# Shaping a nanobody against a GNAT family acetyltransferase

The target is a GNAT family acetyltransferase from Maricaulis.

Target sequence, possibly one domain of the protein: MQTTSNHPAGIVLRRGERSDIAALTRVFYRAVREGAGPEYSTEQRAAWAPAPPEVEAWDKRLTPQAVFVAELDGAVIGFMSVKSDGYIDLAFVDPEHIGHGVAQLLYDRLEAHARETGMERLYSDASARARILFERQGWTVEAAQKPMIRGVELHNYRMSKALADED

Starting nanobody, numbered sequentially along the chain: DVQLVESGGGVVQPGGSLRLSCVASGYSSSFLAMGWYRQAPGKEREKVAHITSDGEKVYADSAKGRFTISRDESKNTVYLQMNSLRPEDTAAYYCRAYNYIRRKSYWGQGTLVTVSS

Every structure and every shift in binding described here comes from computation, and none has been confirmed by measurement.

## The CDR loops and their target partners

The first candidate puts isoleucine in place of Glu56 in the binder's CDR2 and histidine in place of Arg103 in CDR3. Its predicted binding is far weaker than that of the starting design. Originally, Glu56 forms a salt bridge with target Arg15, while Arg103 pairs with target Glu111 and Glu166. Isoleucine is uncharged and histidine mostly so, but the candidate has no reliable modelled structure, and neither change can be blamed alone. The starting design remains the template, the best design so far, on which the next candidate is built.

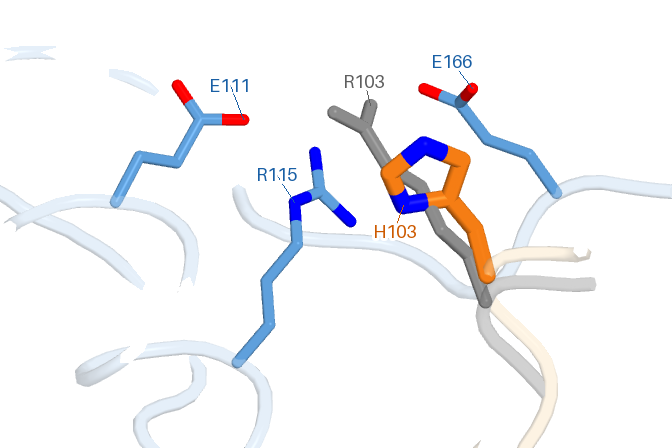
Histidine in place of binder Arg103, with the old side chain gray, the new one orange, and target Glu111, Arg115 and Glu166 blue. Each close-up shows one of several predicted models, with close polar atoms joined by dashes; the discussion ignores those that don't recur across predictions.

With tyrosine in place of His50 in CDR2, the binder is predicted to hold the target far more loosely. His50 rests against target Thr117, and the larger tyrosine also reaches target Glu116. Binder Lys47 gains a hydrogen bond to the Thr117 backbone, but binder Val58 loses its contact with that residue. The bigger ring may disturb the fit of its neighbours, so added contacts need not mean a better interface.

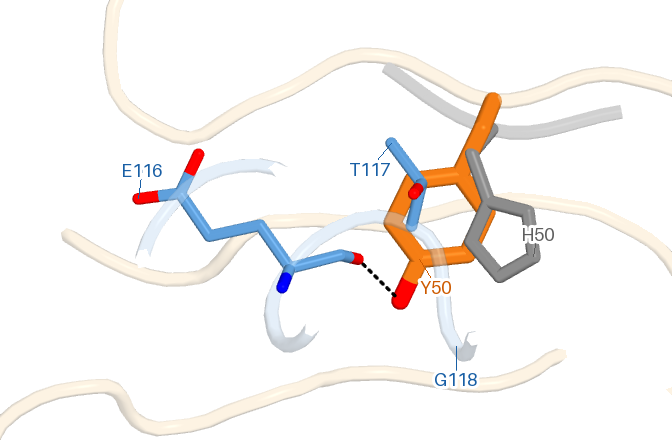
Tyrosine in place of binder His50, with target Glu116, Thr117 and Gly118.

For asparagine in place of Ala33 in CDR1, the computed result is a large loss of binding relative to the template. The alanine methyl group lies against target Glu116. The candidate cannot be placed on the target with confidence, so we can only infer that this spot lacks room for a larger, polar side chain.

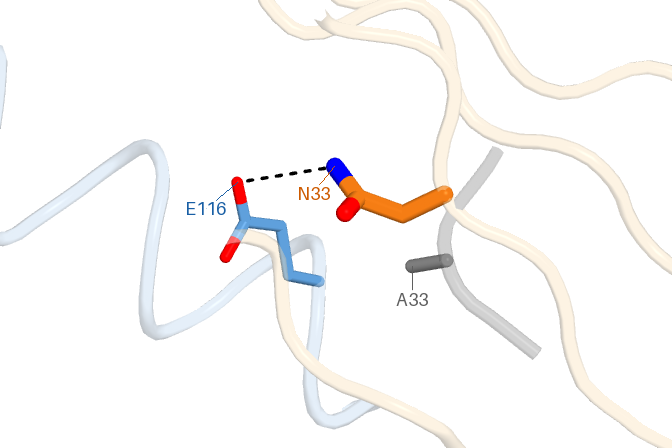
Asparagine in place of binder Ala33, with target Glu116.

Phenylalanine in place of both Tyr98 and Arg103 in CDR3 is expected to lower affinity sharply. In the template, Tyr98 lies against target Arg115 and Glu116. Phenylalanine keeps that ring without its hydroxyl, and at position 103 it cannot make arginine's salt bridges. Either loss could matter, and no dependable model of the complex emerges.

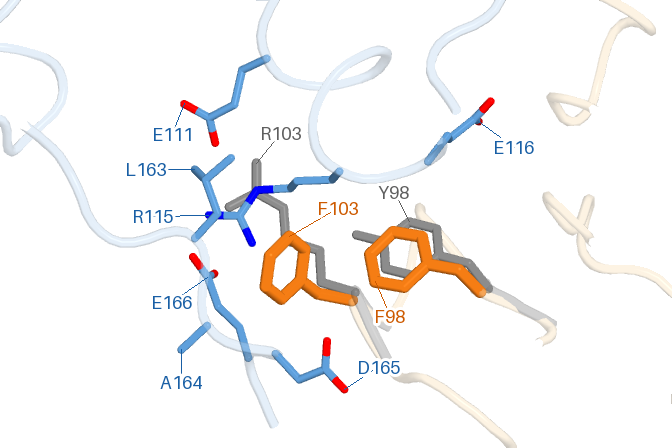
Phenylalanine in place of binder Tyr98 and Arg103, laid onto the template's pose, with target residues including Glu111, Arg115, Glu116 and Glu166.

Introducing aspartate in place of Glu56 in CDR2 increases the binder's predicted affinity. Aspartate keeps the salt bridge with target Arg15 and now also packs against that residue. It carries the same charge on a chain shorter by one methylene, which may allow a snugger fit with less flexibility to give up on binding. This candidate becomes the template.

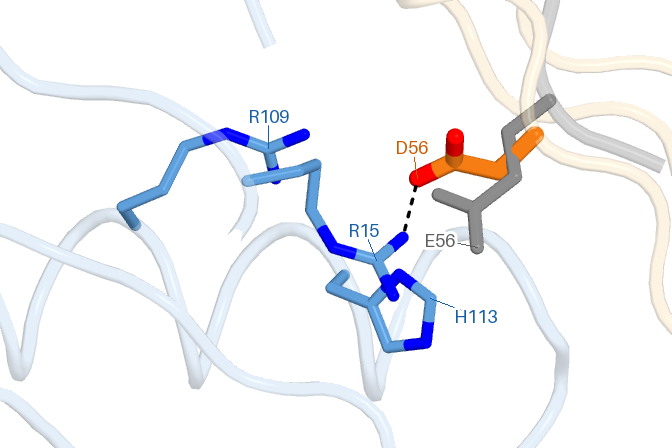
Aspartate in place of binder Glu56, with target Arg15, Arg109 and His113.

## CDR3 and the target's acidic tail

Phenylalanine in place of Arg102, together with asparagine in place of Arg103, strongly disfavors modelled binding. Binder position 102 only grazes target Glu166 with either side chain. Asn103 keeps the backbone hydrogen bond to Glu166, contacts target Asp165, and hydrogen bonds to target Arg115 and the Ala164 backbone. However, the salt bridges to target Glu111 and Glu166 disappear, as does the backbone hydrogen bond from binder Ser105 to Asp165. Removing positive charge beside this acidic patch is a plausible cause, and both changes do so.

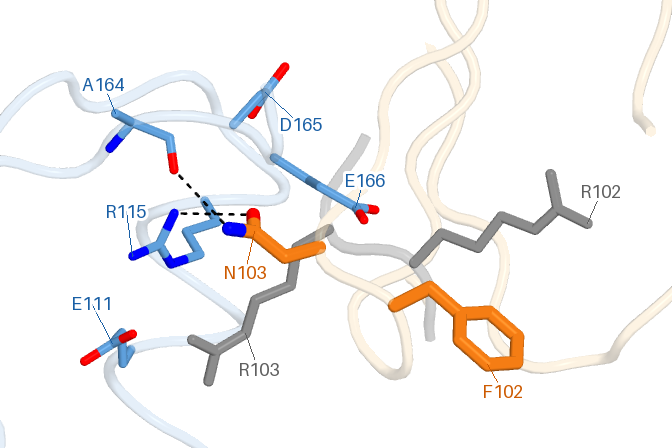
Phenylalanine in place of binder Arg102 and asparagine in place of Arg103, with target Glu111, Arg115, Ala164, Asp165 and Glu166.

The next candidate has lysine in place of binder Arg103, and its predicted binding is on par with the template's. Lysine retains the salt bridge, packing and backbone hydrogen bond with target Glu166, and like arginine it sits near the positive charge of target Arg115. It gives up the bridge to target Glu111 and the packing against Arg115 at no evident cost, suggesting that Glu166 is the partner that matters most. The template keeps arginine.

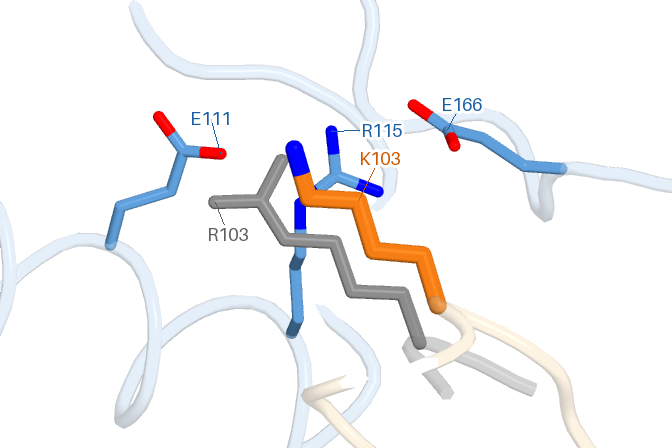
Lysine in place of binder Arg103, with target Glu111, Arg115 and Glu166.

## Around the target helix bearing Glu116

Once glycine takes the place of Ala33 in CDR1 and proline the place of Asp54 in CDR2, the binder is predicted to grip the target more tightly. Gly33 only brushes target Glu116. Pro54 loses aspartate's contacts with target Met1 and its salt bridge with target Arg109, and merely skims Arg109 and Glu116. Meanwhile, binder Lys47 gains a hydrogen bond to the backbone of target Thr117.

These contacts do not readily explain the gain. Glycine may make room for the helix, or proline may stiffen the loop, but neither is tested alone. Both changes enter the template.

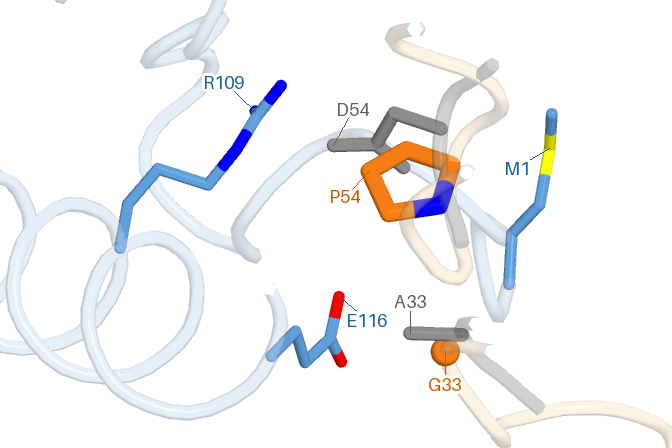
Glycine in place of binder Ala33 and proline in place of Asp54, with target Met1, Arg109 and Glu116.

For phenylalanine in place of binder Tyr98, now on its own, the result is a loss of predicted binding. In the current template, tyrosine lies against target Arg115 and Glu116 and also hydrogen bonds to Arg115. Phenylalanine preserves the packing but loses the bond. Since the side chains differ only by a hydroxyl, that group appears to make a real contribution.

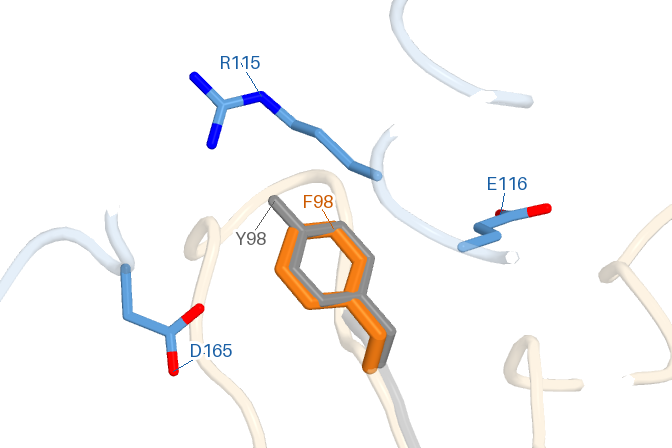
Phenylalanine in place of binder Tyr98, with target Arg115, Glu116 and Asp165.

## The flanks at target Asp165 and Arg15

Serine in place of Lys104 with arginine in place of Ser105, both in CDR3, is expected to lower affinity. Position 104 has only glancing contact with the target's tail before and after. Ser105 hydrogen bonds to target Asp165 through its backbone and side chain, and arginine trades these bonds for packing and a salt bridge. Binder His50 also gains a hydrogen bond to the backbone of target Glu116, and binder Tyr100 meets target Glu111. The additions apparently fail to repay the loss of serine's bonds, of Lys104, or of both.

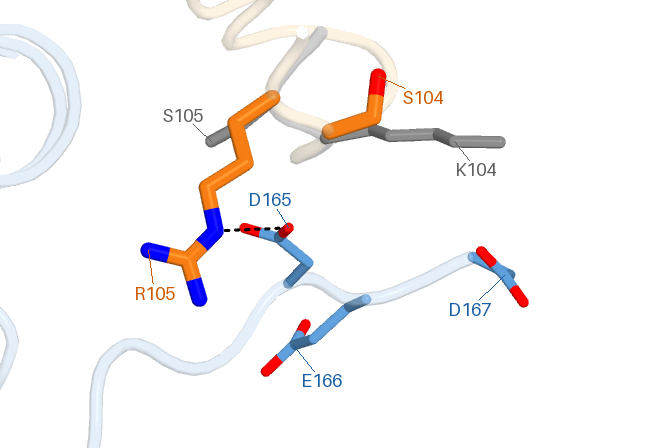
Serine in place of binder Lys104 and arginine in place of Ser105, with target Asp165, Glu166 and Asp167.

Introducing tryptophan in place of binder Asp56 leaves predicted affinity about the same. In this template, aspartate forms salt bridges with target Arg15 and Arg109. Tryptophan instead lies against Arg15 and target Phe68, while binder Pro54 settles against Arg109. The broad aromatic surface seems to compensate for the lost charge pairing, so an acid is not essential here. The template retains aspartate.

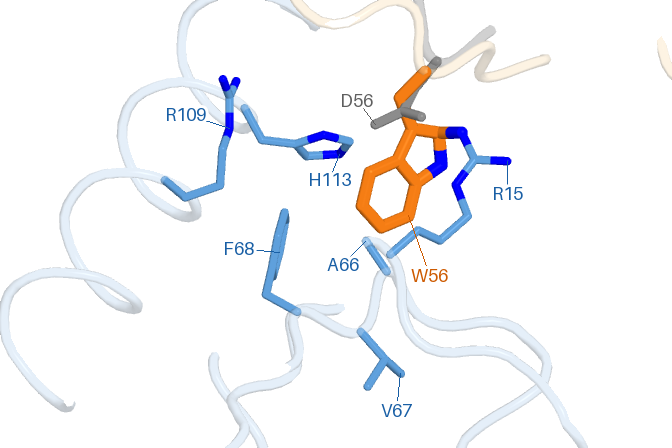
Tryptophan in place of binder Asp56, with target residues including Arg15, Phe68, Arg109 and His113.

Leucine in place of Tyr98 and aspartate in place of Lys104, within CDR3, strongly disfavor computed binding. No trustworthy arrangement of the complex is found, so we must reason from the template. Leucine lacks the ring and hydroxyl that engage target Arg115 and Glu116. Aspartate would bring negative charge near target Asp165, Glu166 and Asp167, which lysine only skirts. Lost contacts and repulsion could both contribute.

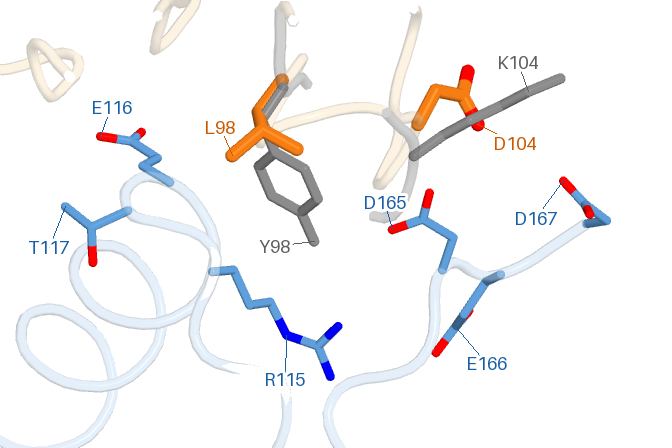
Leucine in place of binder Tyr98 and aspartate in place of Lys104, laid onto the template's pose, with target Arg115 to Thr117 and Asp165 to Asp167.

Consider next leucine in place of Asp56 with arginine in place of Lys104: this binder's predicted affinity is far weaker than the template's. Its position on the target is uncertain. Arginine preserves the charge near the target's tail, whereas leucine cannot form salt bridges with target Arg15 or Arg109. Leucine may offer too little surface to compensate as tryptophan seems to, though a cost from Arg104 cannot be excluded.

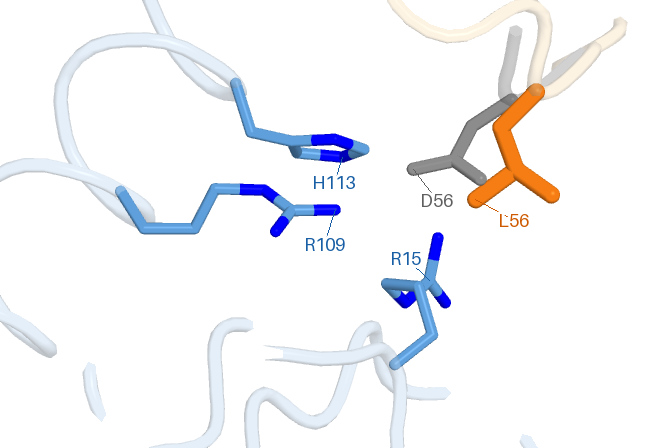
Leucine in place of binder Asp56, laid onto the template's pose, with target Arg15, Arg109 and His113.

## The C-terminal turns of the target helix

With valine in place of His50 in CDR2 and tyrosine in place of Arg96 in CDR3, the binder is predicted to attach more loosely. Valine still touches target Thr117, and tyrosine, like arginine, hydrogen bonds to the backbone of target Arg115 and Glu116. Binder Lys47 loses its packing against target Gly118. Backbone carbonyls at the end of a helix tend to welcome positive charge, so neutral tyrosine may be a poorer partner, but the effects of the two changes cannot be separated.

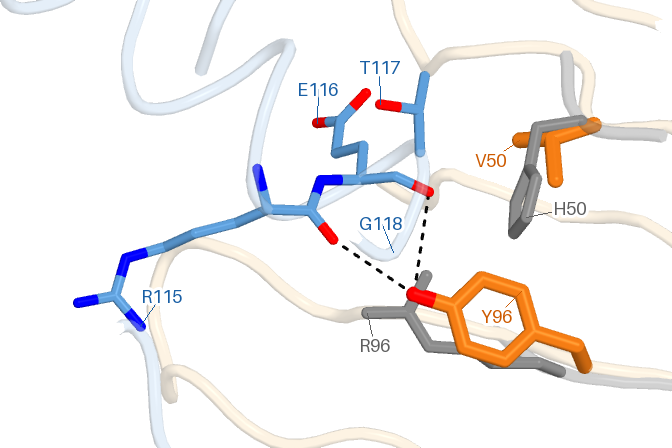
Valine in place of binder His50 and tyrosine in place of Arg96, with target Arg115, Glu116, Thr117 and Gly118.

For proline in place of binder Arg96, the computed outcome is a large loss of binding. Proline cannot donate the hydrogen bonds that arginine makes to the backbone of target Arg115 and Glu116, and its ring may distort the base of CDR3. Both explanations are inferences, since the candidate has no convincing bound model.

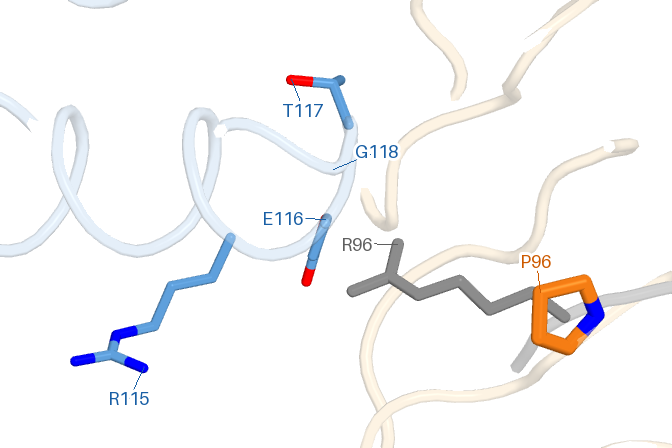
Proline in place of binder Arg96, laid onto the template's pose, with target Arg115, Glu116, Thr117 and Gly118.

Tryptophan in place of binder Tyr98 is expected to reduce affinity greatly. It still lies against target Arg115 and Glu116, but the hydrogen bond to Arg115 is gone. Binder Lys104 gains contact with target Asp165, yet binder Arg103 no longer packs against Arg115, and binder Asp56 loses its salt bridge to target Arg109. The bulkier ring may shift the wider interface, which would explain why it costs more than phenylalanine.

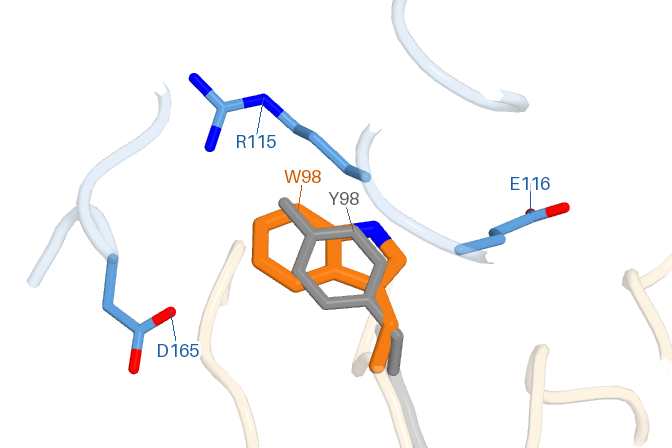
Tryptophan in place of binder Tyr98, with target Arg115, Glu116 and Asp165.

Introducing asparagine in place of Tyr100 in CDR3 increases predicted affinity. Tyrosine hardly reaches target Glu116, whereas asparagine nestles against target Ala112 and Glu116 and hydrogen bonds to the latter. A compact amide probably fits this helix surface better than a large ring, while offering a donor to the acidic residue. The change is carried forward.

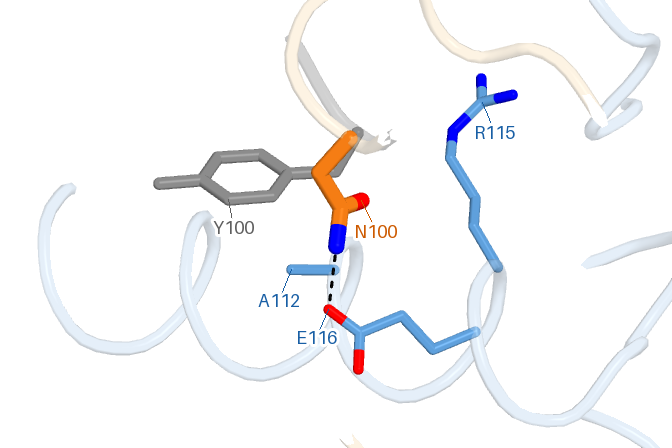
Asparagine in place of binder Tyr100, with target Ala112, Arg115 and Glu116.

## The interface as a whole

The best design combines Gly33, Pro54, Asp56 and Asn100. It is predicted to bind far better than the starting nanobody, and its interface is modelled with confidence.

Its sequence: DVQLVESGGGVVQPGGSLRLSCVASGYSSSFLGMGWYRQAPGKEREKVAHITSPGDKVYADSAKGRFTISRDESKNTVYLQMNSLRPEDTAAYYCRAYNNIRRKSYWGQGTLVTVSS

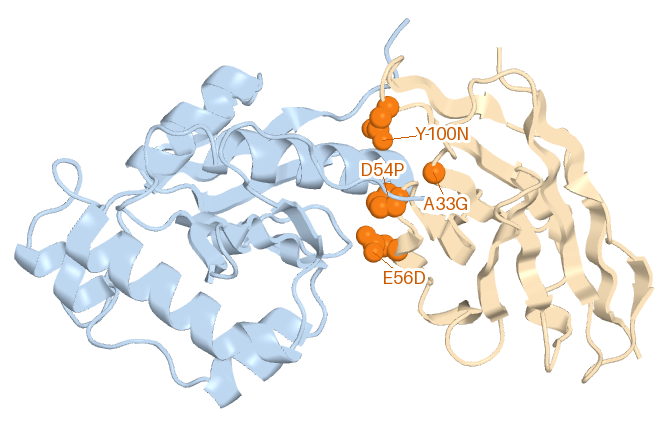
The whole final complex, with the target pale blue, the binder pale orange, and side chains that differ from the start as orange spheres.

The predictions favor a binder that surrounds target Arg115, Glu116 and Thr117 with closely fitting polar groups. In CDR3, that means arginine at 96 to bond to the helix backbone, tyrosine at 98 for both ring and hydroxyl, and asparagine at 100. Binder Thr52 and Ser53 also engage Glu116, His50 and Val58 rest against Thr117, and framework Lys47 bonds to the backbone of target Thr117 and Gly118. Of these supporting residues, only His50 is varied.

On the flanks, the predictions favor arginine or lysine at binder position 103 to pair with target Glu166, and support keeping serine at 105 beside target Asp165. Facing target Arg15, position 56 does well with aspartate and about equally well with tryptophan. Glycine at 33 and proline at 54 are favored as a pair.

The changes to avoid, on these predictions, are asparagine at 33, tyrosine at 50, proline at 96, and phenylalanine or tryptophan at 98. Aliphatic side chains at 56 and uncharged ones at 103 also look unfavorable, although that evidence comes only from candidates carrying a second change.